How a nanobody meets a greasy ridge on acetyl-CoA acetyltransferase

The surface that concerns us is a mostly nonpolar patch, built from the edges of several strands and the loops that join them. Isoleucine, leucine, phenylalanine and proline side chains make up much of it, with lysines and acidic residues set among them. It belongs to acetyl-CoA acetyltransferase from Paenibacillus farraposensis, and the sequence shown may be only one domain of that protein. The binder that covers it is a nanobody, a single antibody domain whose three variable loops, CDR1, CDR2 and CDR3, do most of the touching. Every pose and every ranking here comes out of structure prediction; nothing has been measured at the bench.

Target sequence: MLKVPYIFICEGIKVDKADFSPSNIFDRRIILKSPTFLENISLVIGLIGDKDDDQKEFTVKIRGKIFNASLPPLKYEFKGYDEITIFQGEIDKLPVSEDETIYFEVFFNNKIISQYPVKITLKEV
Starting binder sequence: DVQLVESGGGLVQPGGSLRLSCAASESIDSFDAFAWYRQGPGEQRELVAVIAARGRTVYADSVKGRFTISRDNAKNMVYLLMSNLRPEDTAVYYCNRYLARPWGQGTQVTVSS

The two are predicted to dock like this:
């Protein structure tokens, strides 16, 4: 059974030896026009699971007001429940609209097992 | 599962226009977002336009006002109309579902005198 100890969105990731350092973790953004692109988005997912599990793939879906998208299926070698495997990837120019929540959803065996929301607010200046 | 093939590239003079086409192998879901990307010589691939549900479109600032993305779900086609082309628009252009892999071969656009 795949489990997700953490999932989040950040602006950048620095890897130093065995550790990584995310910068500017966020769960909200203010936009000045709609629709627009959000930039500088990195997705980080910590994963644990049964190393003998036959299912070696998981899927990330992005769900928003104006679109749904899926990343290609991701393969991971699970190391057990006591060692986290880290997936990280950049999201190129995320289209967003006003007054929505974008969900980054982790699916395993066609079931959602974790999600991370980012709230988008339009602010007229 | 859906395969996409780009076409319509070519050589064009600065200030000219060109329409790129993207043919899907299967029916296009109206809620699927489609994107055009480009990669210039020695540059990273960049997203230039997205068309999403209900005809919503978003453009990179570098092409806003000059490029128009559109779709024809009945014909399983996505288009990029490029107007007022500049030498900086020279690139291989790729079409795909937003964030999807793998990339196709792309279609070359060259803007030169």
């Amino acid at each position: 059974m795949l489990k997700v100890p953490y999932i989040f969105i950040c602006e950048g990731i620095k890897v130093d030896k065995a550790d990584f350092s995310p910068s500017n973790i966020f769960d909200r953004r203010i936009i000045l026009k709609s629709p627009t692109f959000l930039e500088n988005i990195s997705l980080v997912i910590g994963l644990i699971g049964d190393k003998d599990d036959d299912q070696k793939e998981f899927t990330v879906k992005i769900r928003g007001k104006i679109f749904n998208a899926s990343l290609p299926p991701l393969k991971y070698e699970f190391k057990g429940y006591d060692e986290i495997t880290i997936f990280q990837g950049e999201i190129d120019k995320l289209p967003v609209s006003e007054d929505e929540t974008i969900y980054f959803e982790v699916f395993f065996n066609n079931k959602i097992i974790s999600q991370y929301p980012v709230k988008i607010t339009l602010k007229e200046v | 599962d859906v395969q996409l093939v780009e076409s319509g590239g070519g050589l064009v003079q600065p200030g000219g226009s060109l329409r790129l086409s993207c043919a899907a192998s299967e029916s296009i879901d109206s809620f699927d977002a489609f994107a055009w990307y480009r990669q210039g010589p020695g540059e990273q691939r960049e997203l230039v336009a997205v068309i999403a549900a209900r005809g919503r479109t978003v453009y990179a600032d570098s092409v806003k006002g000059r490029f128009t993305i559109s779709r024809d779900n009945a014909k399983n086609m996505v288009y990029l109309l490029m107007s007022n082309l500049r030498p900086e628009d020279t690139a291989v252009y790729y079409c795909n579902r937003y964030l999807a892999r793998p990339w196709g071969q792309g279609t070359q656009v060259t803007v030169s005198s």

Residues are counted straight along each chain, so the nanobody numbers do not follow an antibody numbering scheme.

In the starting pose, CDR3 of the binder lies across the target's 91 to 95 stretch. Binder Tyr98 rests against target Phe67, Ala69, Lys93, Leu94 and Pro95, and its side chain hydrogen-bonds to the backbone of target Asp92 and Lys93. Its neighbour Leu99 covers target Leu71 and Ile91, while Arg101 lies against target Pro72. From CDR1, binder Phe31 and Ala33 reach the area around target Phe67. CDR2 supplies a row of contacts to target Ile66, Phe37 and Pro35, including a backbone-to-backbone hydrogen bond from binder Ala53 to target Ile66. One awkward spot is binder Lys64, which sits close to target Lys33, a charge of the same sign. Each step changes this binder and is compared with the best design so far, which I call the incumbent.

The first step is the substitution Tyr98Lys, in the middle of CDR3. It ranks far lower than the starting design, which stays the incumbent. The tyrosine had an aromatic ring against target Phe67, Ala69, Leu94 and Pro95, plus side-chain hydrogen bonds to the backbone of Asp92 and Lys93. With lysine, the model settles on no pose it can trust, so there are no new contacts to read. A likely reason is that a flexible, charged chain is a poor replacement for a flat ring on a largely nonpolar surface.

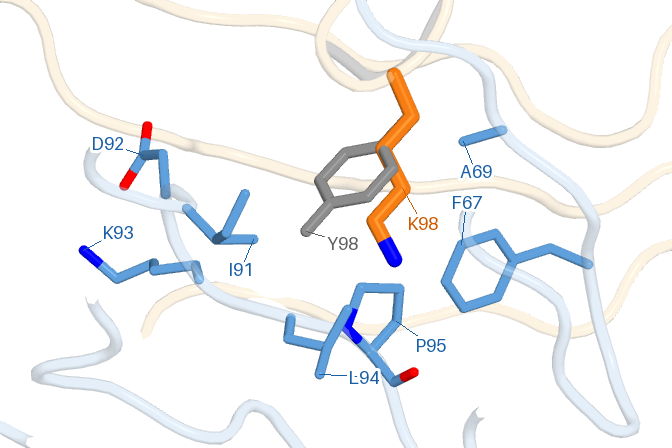
Close-up of Tyr98Lys laid onto the earlier design's pose, with the old side chain in gray, the new one in orange and target residues including Phe67, Asp92, Lys93 and Pro95 in blue. Each close-up shows one of several predicted models, with close polar atoms joined by dashes; the text goes by what most predictions agree on, which may be fewer bonds.

One position along, the next step is Leu99Met. This one scores above the incumbent and takes its place. Leucine touched target Leu71 and Ile91; methionine keeps both and adds Asp92. Elsewhere, binder Tyr37 now hydrogen-bonds to target Asp92 and rests against it, and the backbone of binder Leu47 forms a hydrogen bond to target Lys93. Methionine is nonpolar like leucine but longer and more flexible, which probably lets it follow this part of the surface a little further.

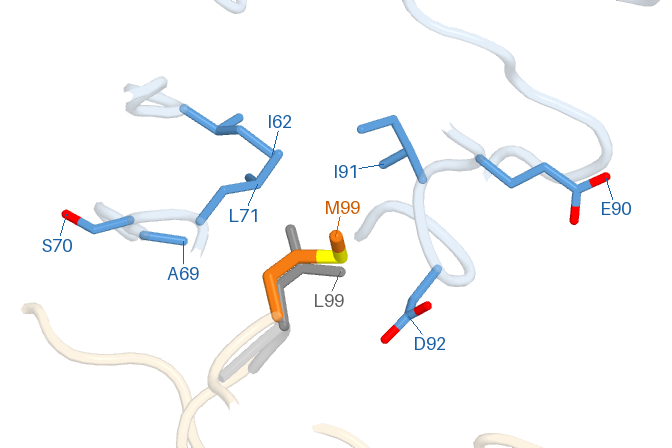
Close-up of Leu99Met, with target residues including Leu71, Ile91 and Asp92.

From here the binder carries Met99. The next step returns to the neighbouring position with Tyr98Trp, one aromatic residue for another. The variant ranks far below the incumbent, so Tyr98 stays. Tryptophan is hardly idle: it still meets target Phe67, Ala69, Asp92 and Leu94, adds Ile62 and Ile91, and keeps a side-chain hydrogen bond to the backbone of Lys93. It gives up the bond to the backbone of Asp92 and its contact with Pro95. The larger double ring probably does not fit the space that tyrosine fills, although the contact list alone hardly accounts for so large a drop.

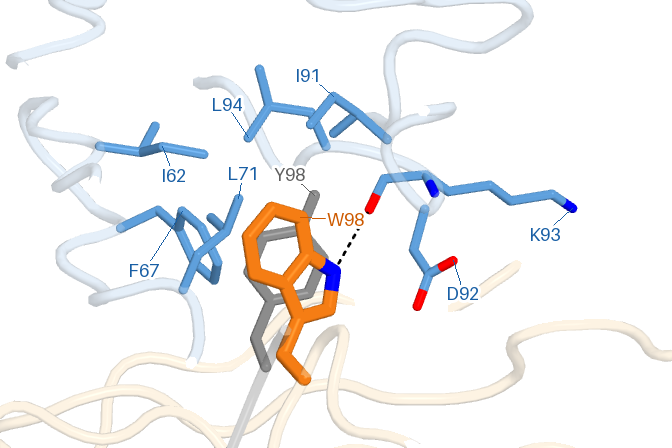
Close-up of Tyr98Trp, with target residues including Ile62, Phe67, Asp92 and Lys93.

In CDR2, the following step is Tyr59Phe, which removes a single hydroxyl group. It scores level with the incumbent, and the incumbent is kept. Residue 59 of the binder lies at the margin of the interface, with only a glancing touch on target Phe37, and that is equally true of tyrosine and phenylalanine. As the hydroxyl has no listed bond to the target, its loss would be expected to matter little.

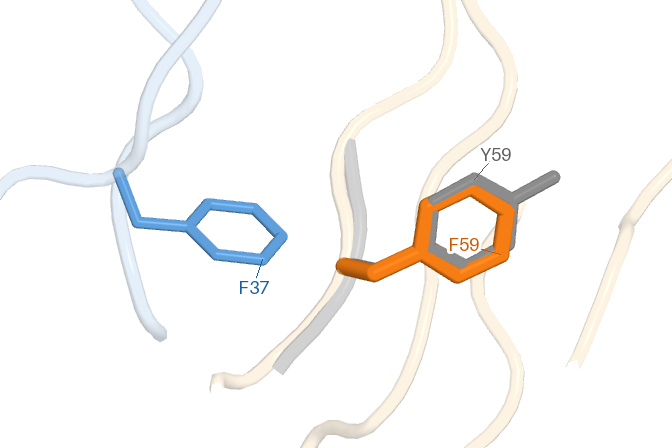
Close-up of Tyr59Phe, with target residue Phe37.

Back in CDR3, the step is Tyr98Gln. Predicted affinity is expected to be much reduced, and the incumbent stands. The tyrosine being replaced now touches target Asp92 as well as Phe67, Ala69, Lys93, Leu94 and Pro95, and it holds its two hydrogen bonds to the backbone. For glutamine the model offers no dependable placement. Glutamine can form hydrogen bonds, but it has no ring to set against the nonpolar residues, and that lack is a reasonable suspect.

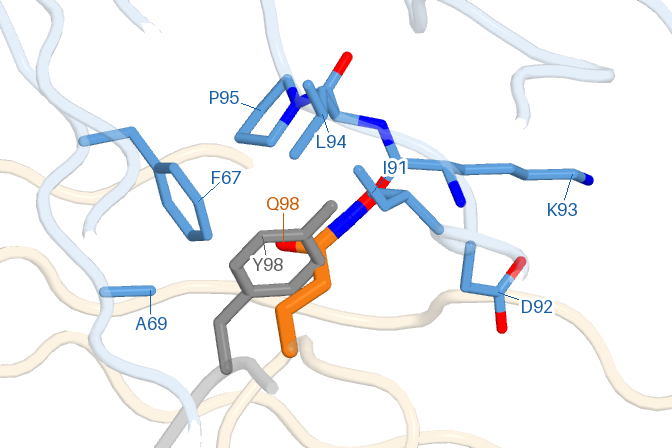
Close-up of Tyr98Gln, with target residues including Phe67, Asp92, Lys93 and Pro95.

Now to CDR1, where the substitution is Ala33Tyr. The variant falls far below the incumbent, and Ala33 is retained. Alanine makes a small contact with target Phe67. Tyrosine makes a bigger one, reaching Phe67 and Asn68, yet its neighbours pay for it: binder Phe31 comes away from target Ile66 and Phe67, and binder Tyr37 no longer rests against Asp92. The simplest inference is that there is too little room here for a large ring.

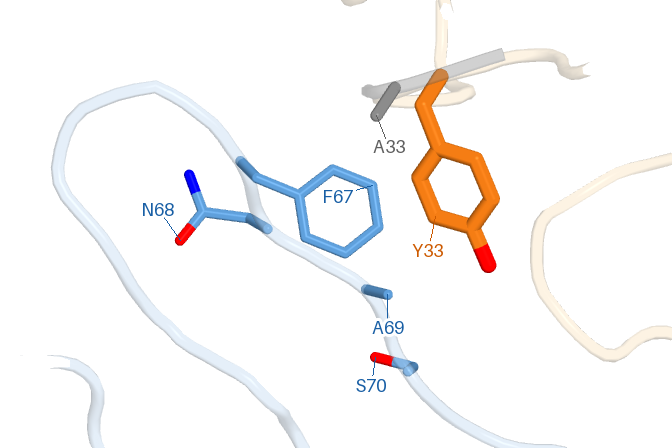
Close-up of Ala33Tyr, with target residues including Phe67 and Asn68.

The next step, Thr57His, is in CDR2. It ranks lower than the incumbent, though not drastically, and is not carried forward. Both threonine and histidine only graze target Pro35. The one recorded difference lies elsewhere, where binder Phe31 loses its contact with target Ile66. The contacts do not show how a change at residue 57 would bring that about, so the cause stays open.

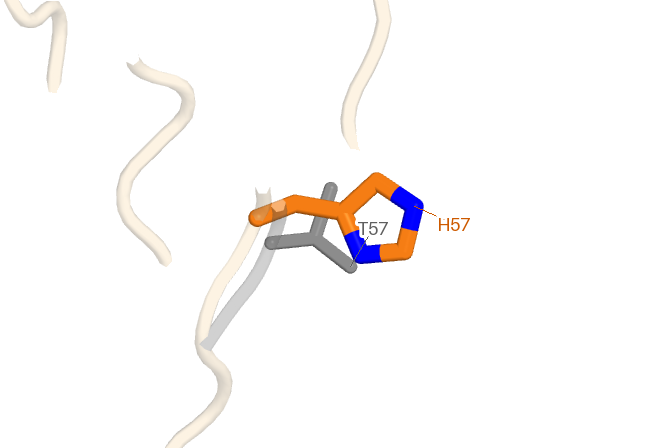
Close-up of Thr57His, where no target residue is near enough to be drawn.

Also in CDR2 comes Val50Tyr. This substitution scores far below the incumbent, which keeps its valine. Val50 sits against target Phe37 and Pro95. Tyrosine holds both, adds Phe67, and binder Val58 picks up Pro95 as well. Against those gains, the CDR1 contacts suffer: Phe31 leaves target Ile66 and Phe67, and Ala33 leaves Phe67. As with residue 33, a bulky ring at the centre of the interface seems to push its neighbours aside.

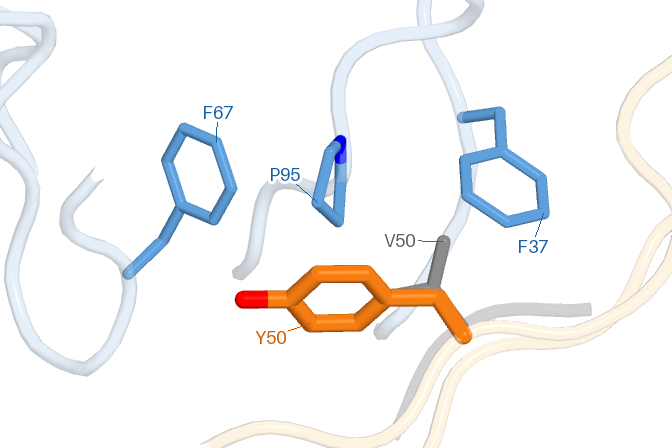
Close-up of Val50Tyr, with target residues Phe37, Phe67 and Pro95.

In CDR1, the step after that is Ser30Asp. It is expected to reduce affinity, and the incumbent holds its place. Neither serine nor aspartate has a lasting contact with the target, so any effect must be indirect. In the variant's pose, binder Phe31, right beside the change, loses target Ile66 and Phe67, and binder Ala53 loses its packing against Ile66. The new negative charge may disturb the loop, but the contacts show only the loosening and not its cause.

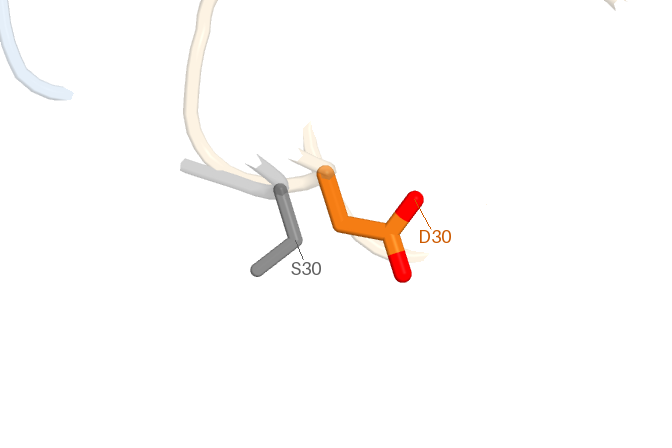
Close-up of Ser30Asp, where no target residue is near enough to be drawn.

Residue 98 comes up again, this time as Tyr98Asn. The result sits far below the incumbent, and tyrosine remains. What goes is the same broad set of contacts, from target Phe67 across to Pro95, together with the hydrogen bonds to the backbone of Asp92 and Lys93. The model finds no trustworthy pose for asparagine. It is short and polar, so it probably cannot cover the nonpolar surface that the ring covers.

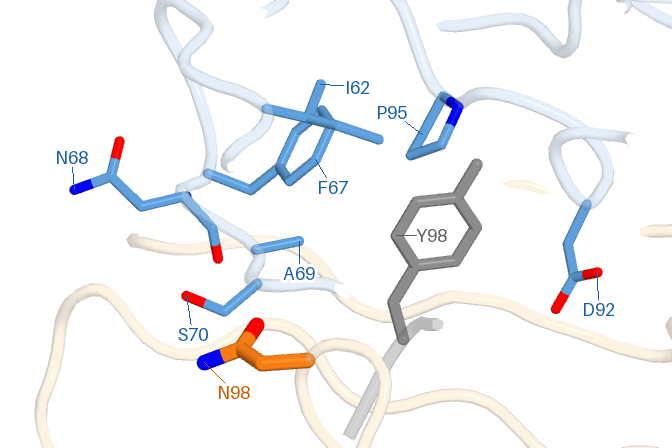
Close-up of Tyr98Asn laid onto the earlier design's pose, with target residues including Phe67, Ala69, Asp92 and Pro95.

The same position then takes a nonpolar residue, in Tyr98Leu. This too ranks far lower than the incumbent and is set aside. Leucine does keep target Phe67, Ala69 and Pro95, but not Asp92, Lys93 or Leu94, and it cannot make the side-chain hydrogen bonds. There are gains nearby: Val58 meets Pro95, Met99 meets Ile62, and Lys64 hydrogen-bonds to the backbone of Pro35. There are also losses, as Phe31 leaves Ile66 and Phe67 and Tyr37 gives up its bond to Asp92. Greasiness without a polar group appears not to be enough.

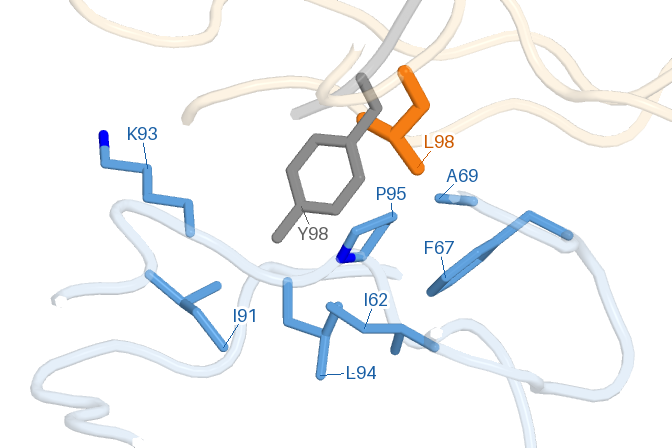
Close-up of Tyr98Leu, with target residues including Phe67, Ala69, Lys93 and Pro95.

Towards the end of CDR3, the step is Arg101Glu, a reversal of charge. It scores below the incumbent, so the arginine stays. In the incumbent, Arg101 lies against target Pro72 and forms a salt bridge with target Asp92. Glutamate still reaches Pro72, but the salt bridge is gone, and binder Tyr37 loses both its hydrogen bond and its packing with Asp92. A negative side chain facing a negative aspartate is the probable trouble.

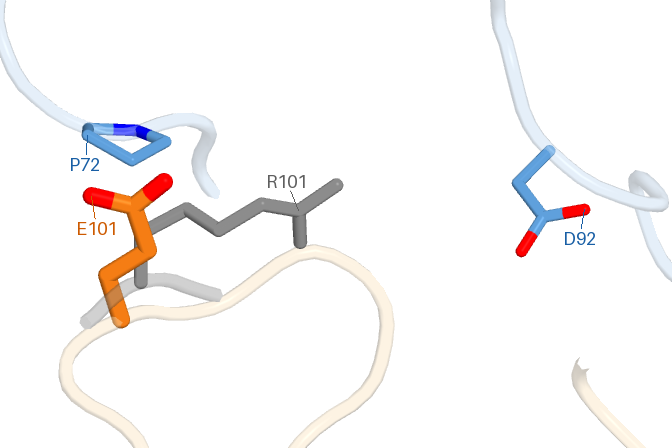
Close-up of Arg101Glu, with target residues Pro72 and Asp92.

Tyr98Phe comes next, and it is an instructive comparison because it keeps the ring and drops only the hydroxyl. The variant nonetheless ranks far below the incumbent. Phenylalanine still rests against target Phe67, Leu94 and Pro95, but loses Ala69, Asp92 and Lys93 along with both side-chain hydrogen bonds. Met99 gains Ile62 and Ala69, and Val58 gains Pro95, while Phe31 and Tyr37 lose contacts just as they did with leucine. The inference is that the hydroxyl matters a great deal here, in contrast to residue 59.

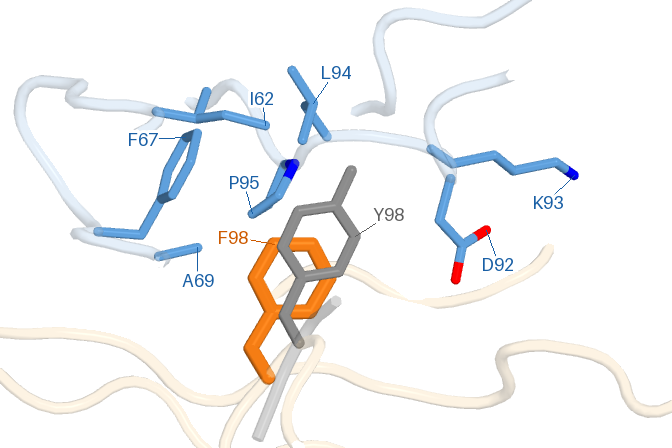
Close-up of Tyr98Phe, with target residues including Phe67, Asp92, Lys93 and Pro95.

Residue 101 returns with Arg101Ser. Its predicted affinity is expected to be reduced, and the incumbent is unchanged. Serine only skims target Pro72 and has no charge to offer Asp92, so the salt bridge disappears. Tyr37 again loses its bond and its packing with Asp92, as it did with glutamate. Since serine brings no repulsion, the missing positive charge looks like a sufficient explanation.

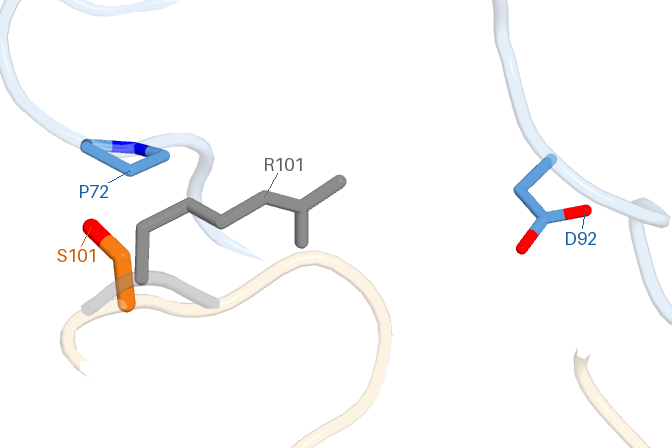
Close-up of Arg101Ser, with target residues Pro72 and Asp92.

Another step at residue 98 is Tyr98Ile. It lands far below the incumbent, and Tyr98 is kept once more. No reliable pose emerges for isoleucine, so its contacts cannot be described. It is nonpolar but branched and compact, with neither a ring nor a polar group, and so probably replaces neither half of what tyrosine does.

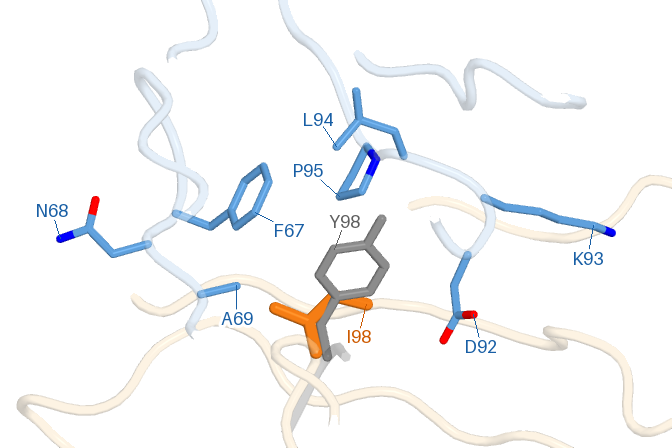
Close-up of Tyr98Ile laid onto the earlier design's pose, with target residues including Phe67, Asp92, Lys93 and Pro95.

At the neighbouring position, the step is Met99Phe. It scores far below the incumbent, and methionine stays. Met99 covers target Leu71, Ile91 and Asp92, whereas phenylalanine leaves the model without a pose it can stand behind. Both residues are nonpolar, so greasiness is not what separates them; the rigid ring may simply be a worse fit than a slim, flexible chain.

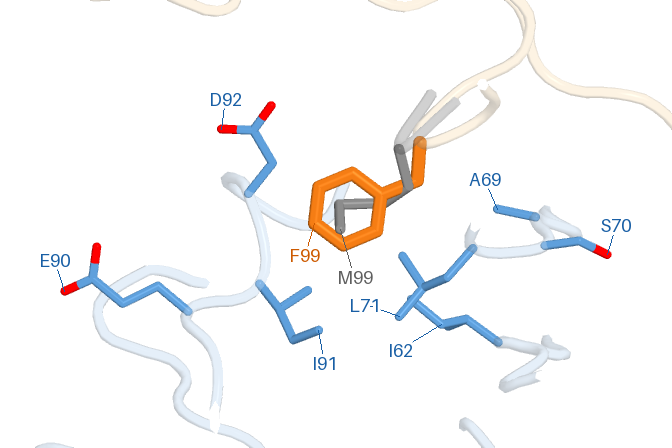
Close-up of Met99Phe, with target residues including Leu71, Ile91 and Asp92.

In CDR2, the next step is Ala52Leu. It ranks higher than the incumbent and replaces it, so the binder now carries both Leu52 and Met99. Alanine touched only target Ile66. Leucine covers Ile66, Phe67 and Pro95, and nearby Arg54 gains a contact with Ile66. A larger nonpolar side chain on a nonpolar part of the target is a natural explanation.

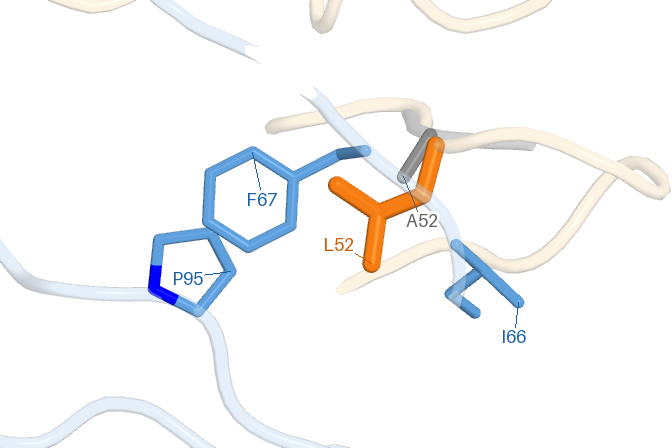
Close-up of Ala52Leu, with target residues Ile66, Phe67 and Pro95.

Two residues further on, the step is Arg54Ser. The variant is ranked below the new incumbent, which is left as it was. Arg54 rests against target Ile66, but serine makes no lasting contact with the target. Binder Phe31 also loses its packing on Ile66 and Phe67 and its backbone hydrogen bond with Asn68. The shorter side chain probably cannot reach Ile66, though the contacts do not tell us why CDR1 loosens too.

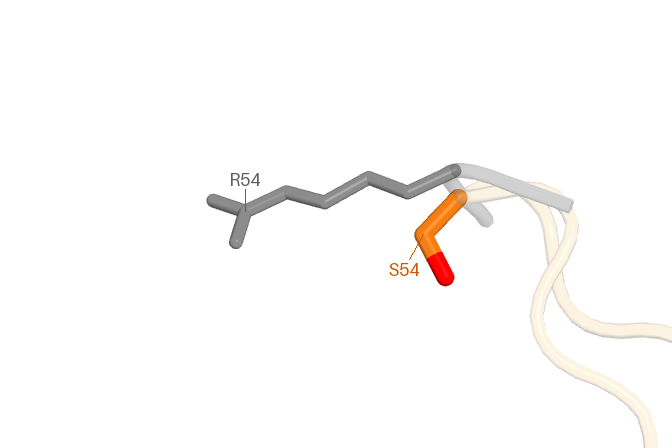
Close-up of Arg54Ser, with the old binder laid onto the new pose and no target residue near enough to be drawn.

That leaves the design with Leu99Met and Ala52Leu as the overall best. It ranks far above the starting binder, and its interface is predicted with confidence.

Final binder sequence: DVQLVESGGGLVQPGGSLRLSCAASESIDSFDAFAWYRQGPGEQRELVAVILARGRTVYADSVKGRFTISRDNAKNMVYLLMSNLRPEDTAVYYCNRYMARPWGQGTQVTVSS

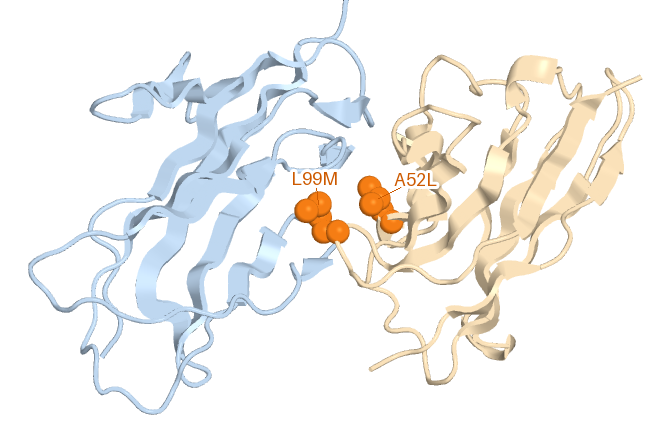
The whole final complex, with the target in pale blue, the binder in pale orange and the side chains that differ from the start as orange spheres.

So what does this target want from a binder? The predictions favor, above all, a tyrosine at binder residue 98. Seven replacements there all rank far lower, whether charged, polar, greasy or aromatic. Phenylalanine lacks the hydroxyl and tryptophan is too different in shape or size, so the ring and the hydroxyl seem to be needed together, facing target Phe67 and the backbone of Asp92 and Lys93.

Beside it, residue 99 favors a slim, flexible nonpolar chain against target Leu71 and Ile91: methionine over leucine, and both over phenylalanine. Residue 101 favors a positive charge opposite target Asp92, since neutral serine and negative glutamate both rank lower.

In CDR2, residue 52 favors a medium-sized nonpolar side chain over target Ile66, Phe67 and Pro95, and residue 54 favors arginine over serine once Leu52 is in place. Residues 33 and 50 are better left small or modest, as tyrosine at either one costs contacts made by CDR1. That loop deserves care in general, because Phe31 loses contacts in many of the lower-ranked variants, though whether as cause or consequence is unclear. Serine at 30 and threonine at 57 are preferred to the one alternative tried at each, for reasons the contacts leave unsettled, while residue 59 accepts tyrosine or phenylalanine equally. Binder Lys64, near target Lys33, remains an untested question.

The broader lesson is that a new contact is worth having only if its neighbours keep theirs. On this surface, the predictions favor adding nonpolar bulk where there is room, keeping the polar bonds to the 92 to 93 stretch, and avoiding large rings where the fit is already close.